Student: How does a binder grip a surface where exposed aromatic rings sit among positive and negative charges? The target is a ubiquitin-like protein from flowering plants (Mesangiospermae), possibly just one domain.

Target sequence: MIEVVLNDRLGKKVWVKCNDDDLKKLAAAQTGTRADKIRIQKWYTVYKDHITLRDYEIHDGMGLDLYYN

Starting minibinder: PRLRLVRVRVDRFPETIEIRVRARPARGSDGSVPMDGDFDLRRRVLTVEIGGPAPPGRPRPRWRLVTIPVPFDPSPADLVRLMLDAARRVLAQ

In silico complex, binder last:
């Protein structure tokens, strides 16, 4: 279990504790938004559904960007 | 390693200043060094994530986290300088 910080680019931060999966699902639940209406990205990497945090090498405390579609 | 600024973006919010920096090593590497800075206005702490060039055979940079107390009122230029200093230290390791 790791903790990830999602920055919504409006100065708000969403802290998500997650296992190796479902970061996008958890982010959707915490923001009251559907998972298909958000995008998680860091610079040039878009973090897709169904790919594990380990596959993306996301570490504890890592900051990621949250966009609403 | 020496770093040359390529791009700086600063966004100010009520509780934080967000800084995005892209720099390039001075030597002939084509690598880019992206950096995300977040200055907490109340705690007066700058958190910097530094992405080095992607290693050969790897698709993404490895991110390093550095936390810097700032015991003064920094300008945006001060924050960028601190981020570059932190990146130089991290990339020299």
């Amino acid at each position: 279990m790791i903790e990830v910080v999602l920055n919504d680019r409006l100065g708000k931060k969403v802290w998500v504790k997650c296992n190796d999966d479902d970061l996008k699902k958890l982010a959707a639940a915490q923001t009251g938004t559907r998972a298909d209406k958000i995008r998680i990205q860091k610079w040039y990497t878009v973090y897709k559904d169904h790919i594990t945090l380990r596959d993306y090498e996301i570490h504890d405390g890592m900051g990621l960007d949250l966009y609403y579609n | 390693p020496r770093l040359r600024l390529v791009r700086v973006r600063v966004d100010r919010f009520p509780e934080t200043i967000e800084i995005r920096v892209r720099a390039r090593p001075a030597r002939g590497s084509d690598g880019s060094v992206p950096m995300d800075g977040d200055f907490d206005l109340r705690r007066r702490v700058l958190t910097v994530e530094i992405g080095g060039p992607a290693p050969p055979g790897r698709p993404r940079p490895r991110w390093r986290l550095v936390t810097i107390p700032v015991p003064f009122d920094p300008s945006p230029a001060d924050l960028v300088r601190l981020m570059l200093d932190a990146a130089r230290r991290v990339l020299a390791q």

Tutor: It has to cover the rings while leaving nearby charges paired or in water. All structures and outcomes here are computed, not measured.

Student: Binder F13, on the first strand, rests against target R9, L10 and G11. Does F13D improve binding?

Tutor: No, it is a predicted regression, with no reliable pose. Losing the ring's packing may cost too much in this setting. The start remains the running best.

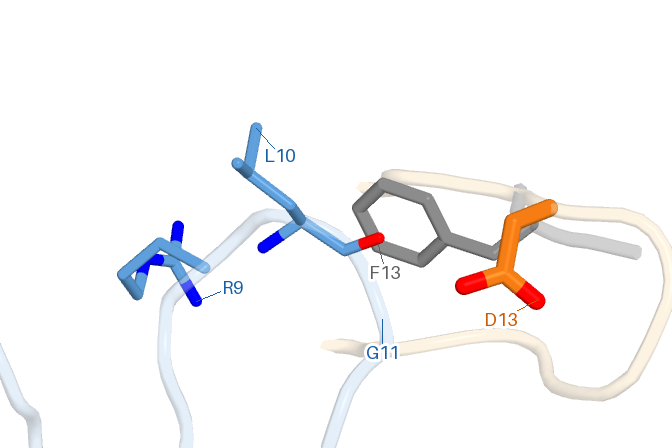
F13D overlaid on the earlier pose by target R9, L10 and G11, with the old side chain gray, the new one orange and target residues blue. Only one of the repeated predictions is pictured each time, with dashes for its possible hydrogen bonds; only those that persist from model to model count as bonds in the text.

Student: Binder D36 pairs with target K42 and hydrogen-bonds to W43, binder G52 has no steady contact, and binder W63 lies against target K42, W43 and M62. What happens with D36E, G52E and W63Y?

Tutor: Predicted binding weakens, and the pose is uncertain. A longer acid or smaller ring may fit poorly around target K42 and W43, but the effects can't be separated.

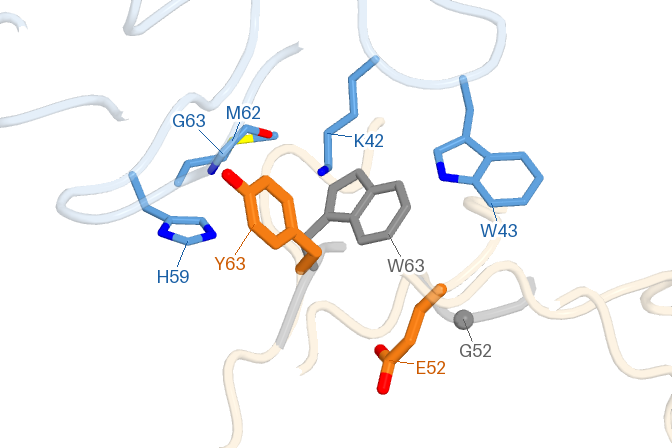
W63Y and G52E overlaid on the earlier pose near target K42, W43 and M62.

Student: Binder E49 forms a salt bridge with target K42 and a hydrogen bond to the G63 backbone. Should I worry about combining E49K with D36E?

Tutor: Yes, binding is predicted to worsen. No clear pose emerges, but a lysine would plausibly repel target K42. D36E may also contribute.

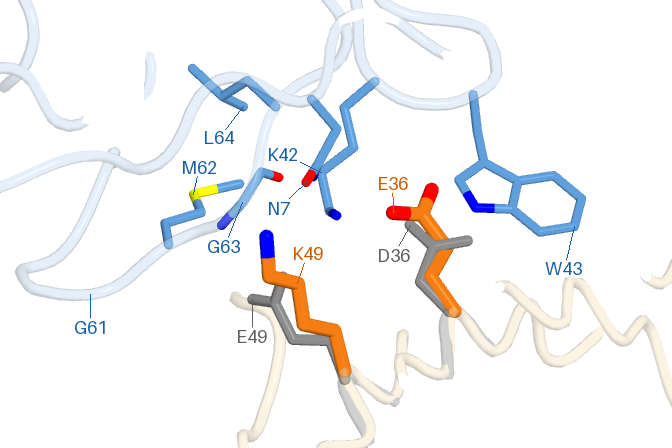
E49K and D36E overlaid on the earlier pose near target K42, W43 and G63.

Student: Binder E18 pairs with target R9, while binder A54, in a loop, has no steady partner. Would E18Q with A54M help or hurt?

Tutor: Help, by prediction, and this becomes the running best. Q18 hydrogen-bonds to target N7, M54 meets target Y44, and binder L65 reaches target G61. Target R9 loses its contacts with binder D11 and F13, but also its closeness to the binder's like-charged R9. Covering the tyrosine may be useful, though neither substitution is isolated.

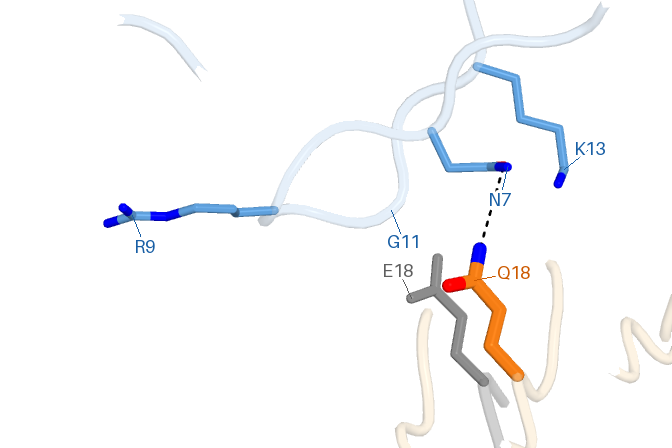
E18Q beside target N7, R9, G11 and K13.

Student: Binder F13 now touches target L10 and G11, binder M35 grazes target W43, and binder W63 keeps its contacts. Is F13L with M35F and W63F an improvement?

Tutor: No, it is a large predicted regression without a dependable pose. Phenylalanine may be too small to replace the tryptophan, though any of the substitutions could be responsible.

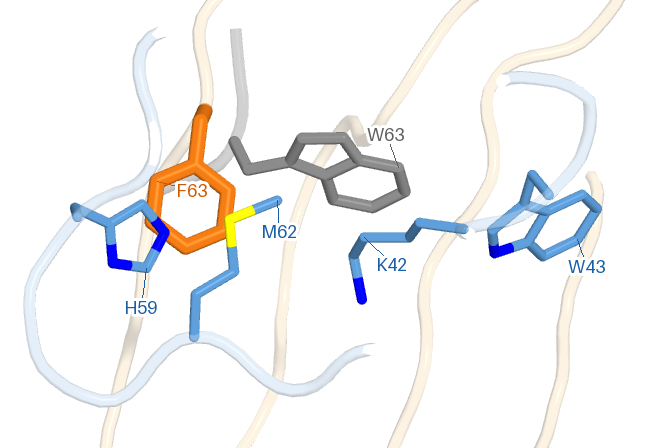
W63F overlaid on the earlier pose near target K42, W43 and M62.

Student: What happens with Q18S and W63M, which replace the partner of target N7 and the ring against target K42, W43 and M62?

Tutor: Modelled binding gets much weaker, and the binder's placement is unclear. Every variant replacing W63 has lost ground, suggesting that its broad ring matters, but each carries other substitutions too.

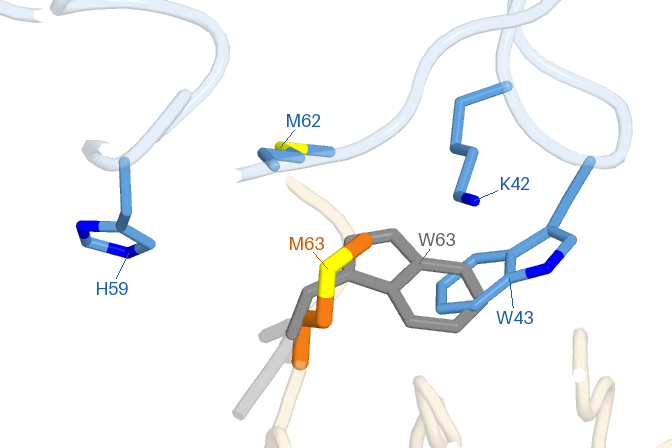
W63M beside target K42, W43, H59 and M62.

Student: Binder L65, on the fifth strand, touches target G61. I'm worried L65M might wreck binding. Should I be?

Tutor: No, it is expected to enhance binding and joins the running best. M65 lies against target H59, binder E49 gains a hydrogen bond to that histidine, and binder R58 pairs with target E57. The longer, flexible side chain probably fits this target loop better.

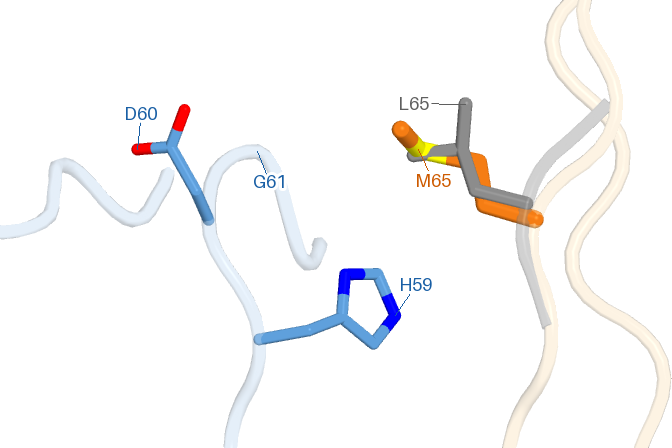
L65M beside target H59, D60 and G61.

Student: Binder T67, further along that strand, has no lasting contact. Would T67R help or hurt?

Tutor: Neither, really, in the prediction, so T67 stays. The arginine only brushes target G61, apparently too peripheral to matter.

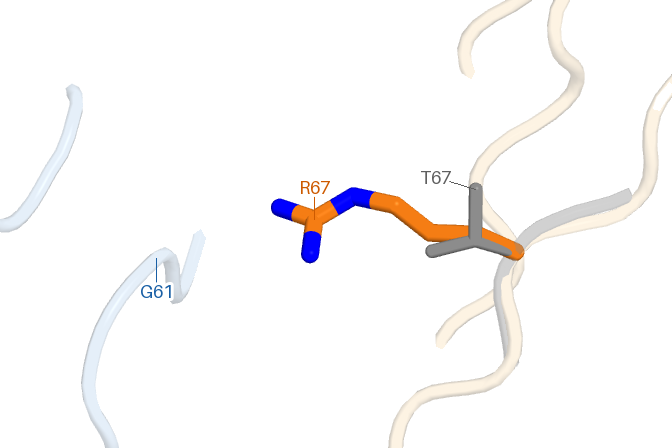
T67R beside target G61.

Student: Binder F13 still rests on target L10 and G11. Does F13D improve this running best?

Tutor: No, predicted binding falls sharply, with no settled pose. Again, the aspartate seems not to repay the lost packing here.

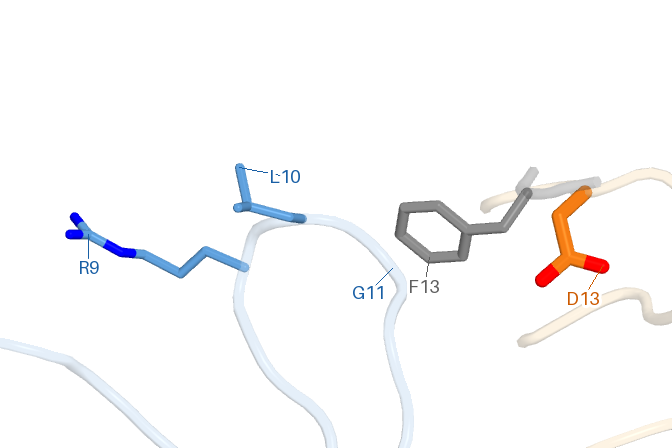
F13D beside target R9, L10 and G11.

Student: Binder E49, on the fourth strand, now contacts target K42, H59, M62 and G63. What happens with E49R?

Tutor: Computed binding gets far weaker, and no pose is trustworthy. The likely cause is that a salt bridge to target K42 becomes a repulsion, which also fits the variant containing E49K.

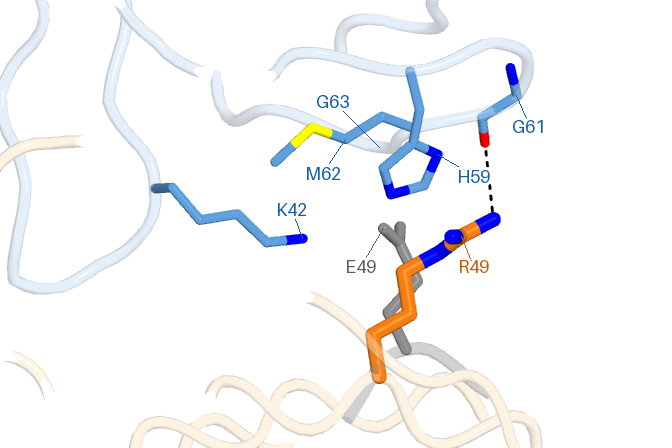
E49R beside target K42, H59, M62 and G63.

Student: Binder Q18 hydrogen-bonds to target N7, binder R22 leans on target W43, and binder S32 has no steady partner. Should Q18L, R22M and S32I worry me?

Tutor: No, together they are predicted to enhance binding, and all enter the running best. L18 lies against target N7 and R9, M22 against W43, and I32 against Y44. Target R9 regains binder D11 and F13, along with its like-charged neighbor. Binder D36 loses its packing against target W43, and binder R58 its salt bridge. Added nonpolar coverage may outweigh those losses.

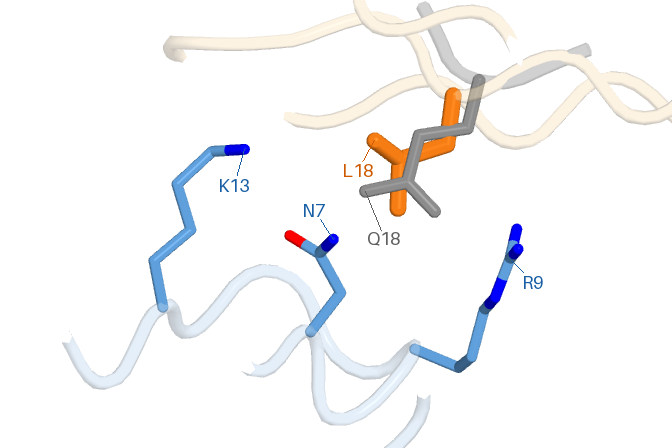
Q18L beside target N7, R9 and K13.

Student: Binder F13 covers target R9, L10 and G11, binder T16 touches target K13, and binder P53 makes no regular contact. Would F13D, T16S and P53I help or hurt?

Tutor: They help in the prediction, giving a new running best. D13 touches target G11 and forms a salt bridge with target K13, to which S16 hydrogen-bonds. Binder D11 adds packing against target R9, while I53 finds no steady partner. F13D alone loses on earlier designs, so perhaps the serine or the previously kept substitutions let the aspartate reach the lysine. Its own contribution remains unknown.

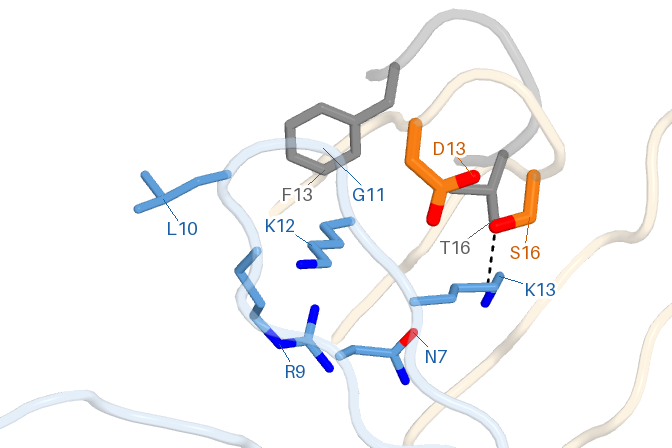
F13D and T16S beside target R9, G11 and K13.

Student: Binder D11 pairs with target R9, and binder P34 sits against target W43. Does D11Y with P34M improve binding?

Tutor: No, a large regression is predicted, with the pose unresolved. Tyrosine can't supply the salt bridge, and methionine lacks proline's compact rigidity. Either could explain it.

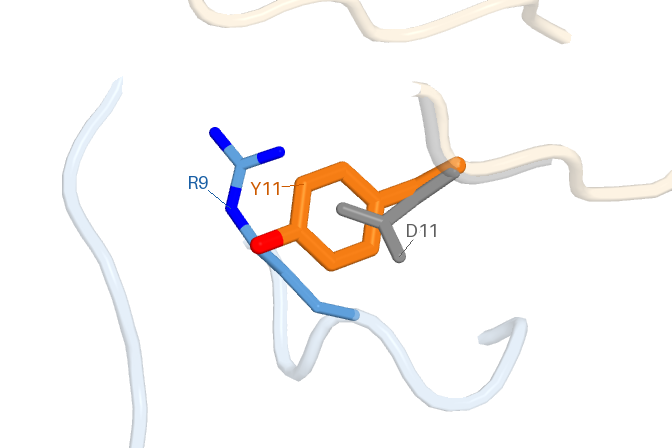
D11Y overlaid on the earlier pose near target R9.

Student: Binder M35, on the third strand, only skims target W43. What happens with M35Q?

Tutor: Predicted binding gets weaker. Q35 skims the same ring, and a salt bridge between binder R60 and target E57 disappears. The local contacts don't explain the result.

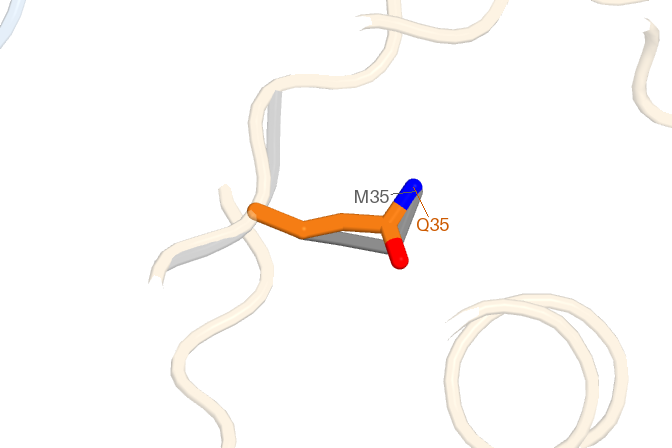
M35Q, with no target residue close enough to draw.

Student: E49D shortens the binder acid that contacts target K42, M62 and the G63 backbone. Should I be concerned?

Tutor: Yes, binding is expected to worsen. D49 keeps the K42 salt bridge and hydrogen-bonds to target H59, but gives up M62 and G63. Elsewhere, binder I32 picks up target Y44, and binder R60 loses target E57. Reach seems to matter as well as charge.

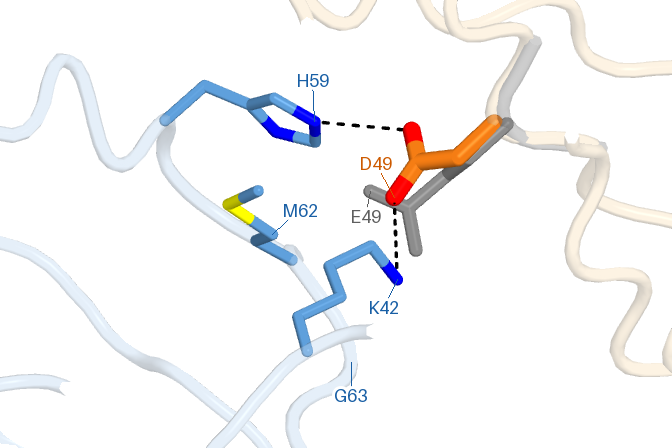
E49D beside target K42, H59, M62 and G63.

Student: Binder D13 and D36 pair with target K13 and K42 respectively, and binder P34 meets target W43. Would D13K, P34S and D36H help or hurt?

Tutor: Hurt, and badly, by prediction, leaving no convincing pose. Both target lysines lose an acidic partner, a plausible cause, although losing the proline may add to it.

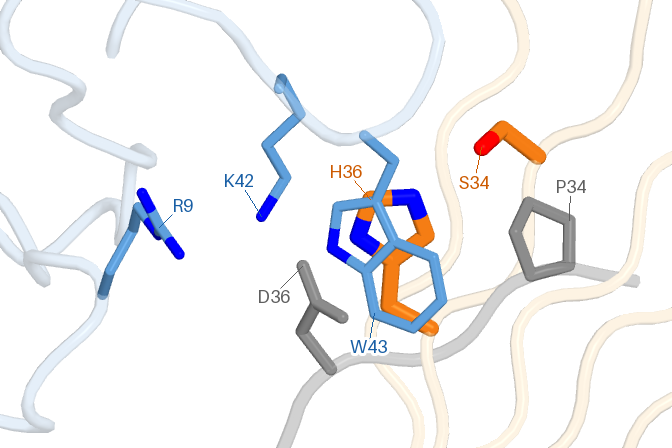
D36H and P34S beside target R9, K42 and W43.

Student: Is D36T alone an improvement? It replaces the binder acid linking target K42 and W43.

Tutor: No, it is a large computed regression. T36 touches W43 but makes neither the hydrogen bond nor the salt bridge. Binder P14 gains target G11, while binder D13 loses target K13 and binder D11 loses its packing against target R9. The aspartate may help hold the wider interface in register.

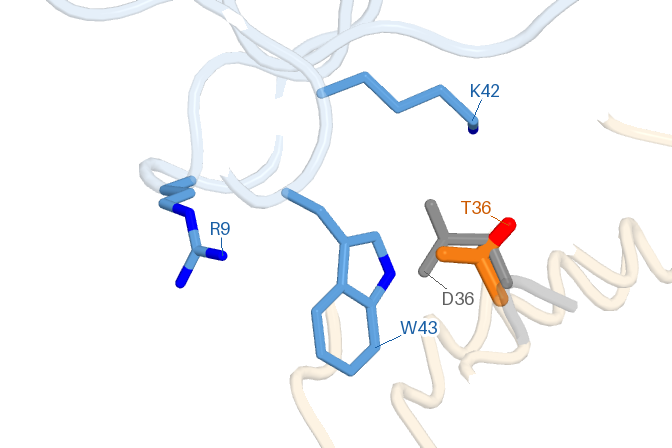
D36T beside target R9, K42 and W43.

Student: Binder P34 rests on target W43, and binder M54 on target Y44. What happens with P34N and M54Y?

Tutor: Modelled binding gets much weaker, without a reliable pose. Asparagine may cover the tryptophan poorly, or tyrosine may crowd Y44. All the variants replacing P34 fare badly, though none isolates it.

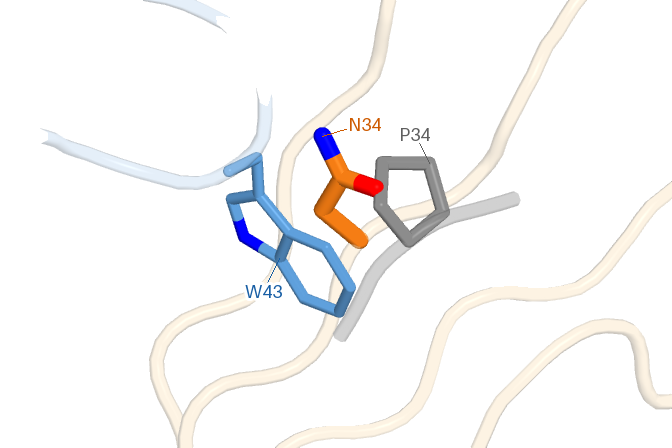
P34N beside target W43.

Student: Which design is best overall?

Tutor: The one carrying F13D, T16S, E18L, R22M, S32I, P53I, A54M and L65M. Its predicted binding is far better than the start's, and its interface is modelled with confidence.

Final sequence: PRLRLVRVRVDRDPESILIRVMARPARGSDGIVPMDGDFDLRRRVLTVEIGGIMPPGRPRPRWRMVTIPVPFDPSPADLVRLMLDAARRVLAQ

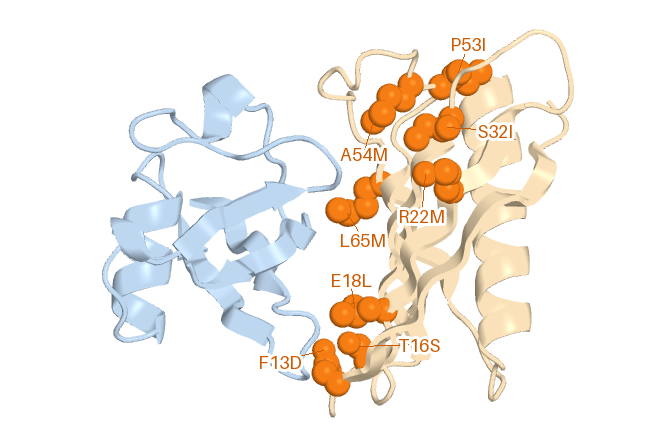
The final complex, with the target pale blue, the binder pale orange and side chains that differ from the start as orange spheres.

Student: So what does this target want from a binder?

Tutor: The predictions favor acids facing its basic residues. The clearest cases are binder D36 and E49 at target K42, with glutamate's length preferred at 49. Binder D11 pairs with target R9, and binder D13 and D38 with target K13. Conversely, binder R20 meets target D65, and binder R60 and R62 meet target E57.

They also favor nonpolar cover for the rings: binder M22, P34 and W63 around target W43, binder M54 on target Y44, and nearby on the second strand, L18 against target N7 and R9. That evidence comes from grouped substitutions, whereas single ones support methionine at binder positions 35 and 65.

They argue against positive charge facing target K42, shortening E49, removing the acid at 36, and probably replacing P34 or W63. Aspartate at binder position 13 appears in a favored design only where it reaches target K13, so avoid trading packing for a charge that has no partner.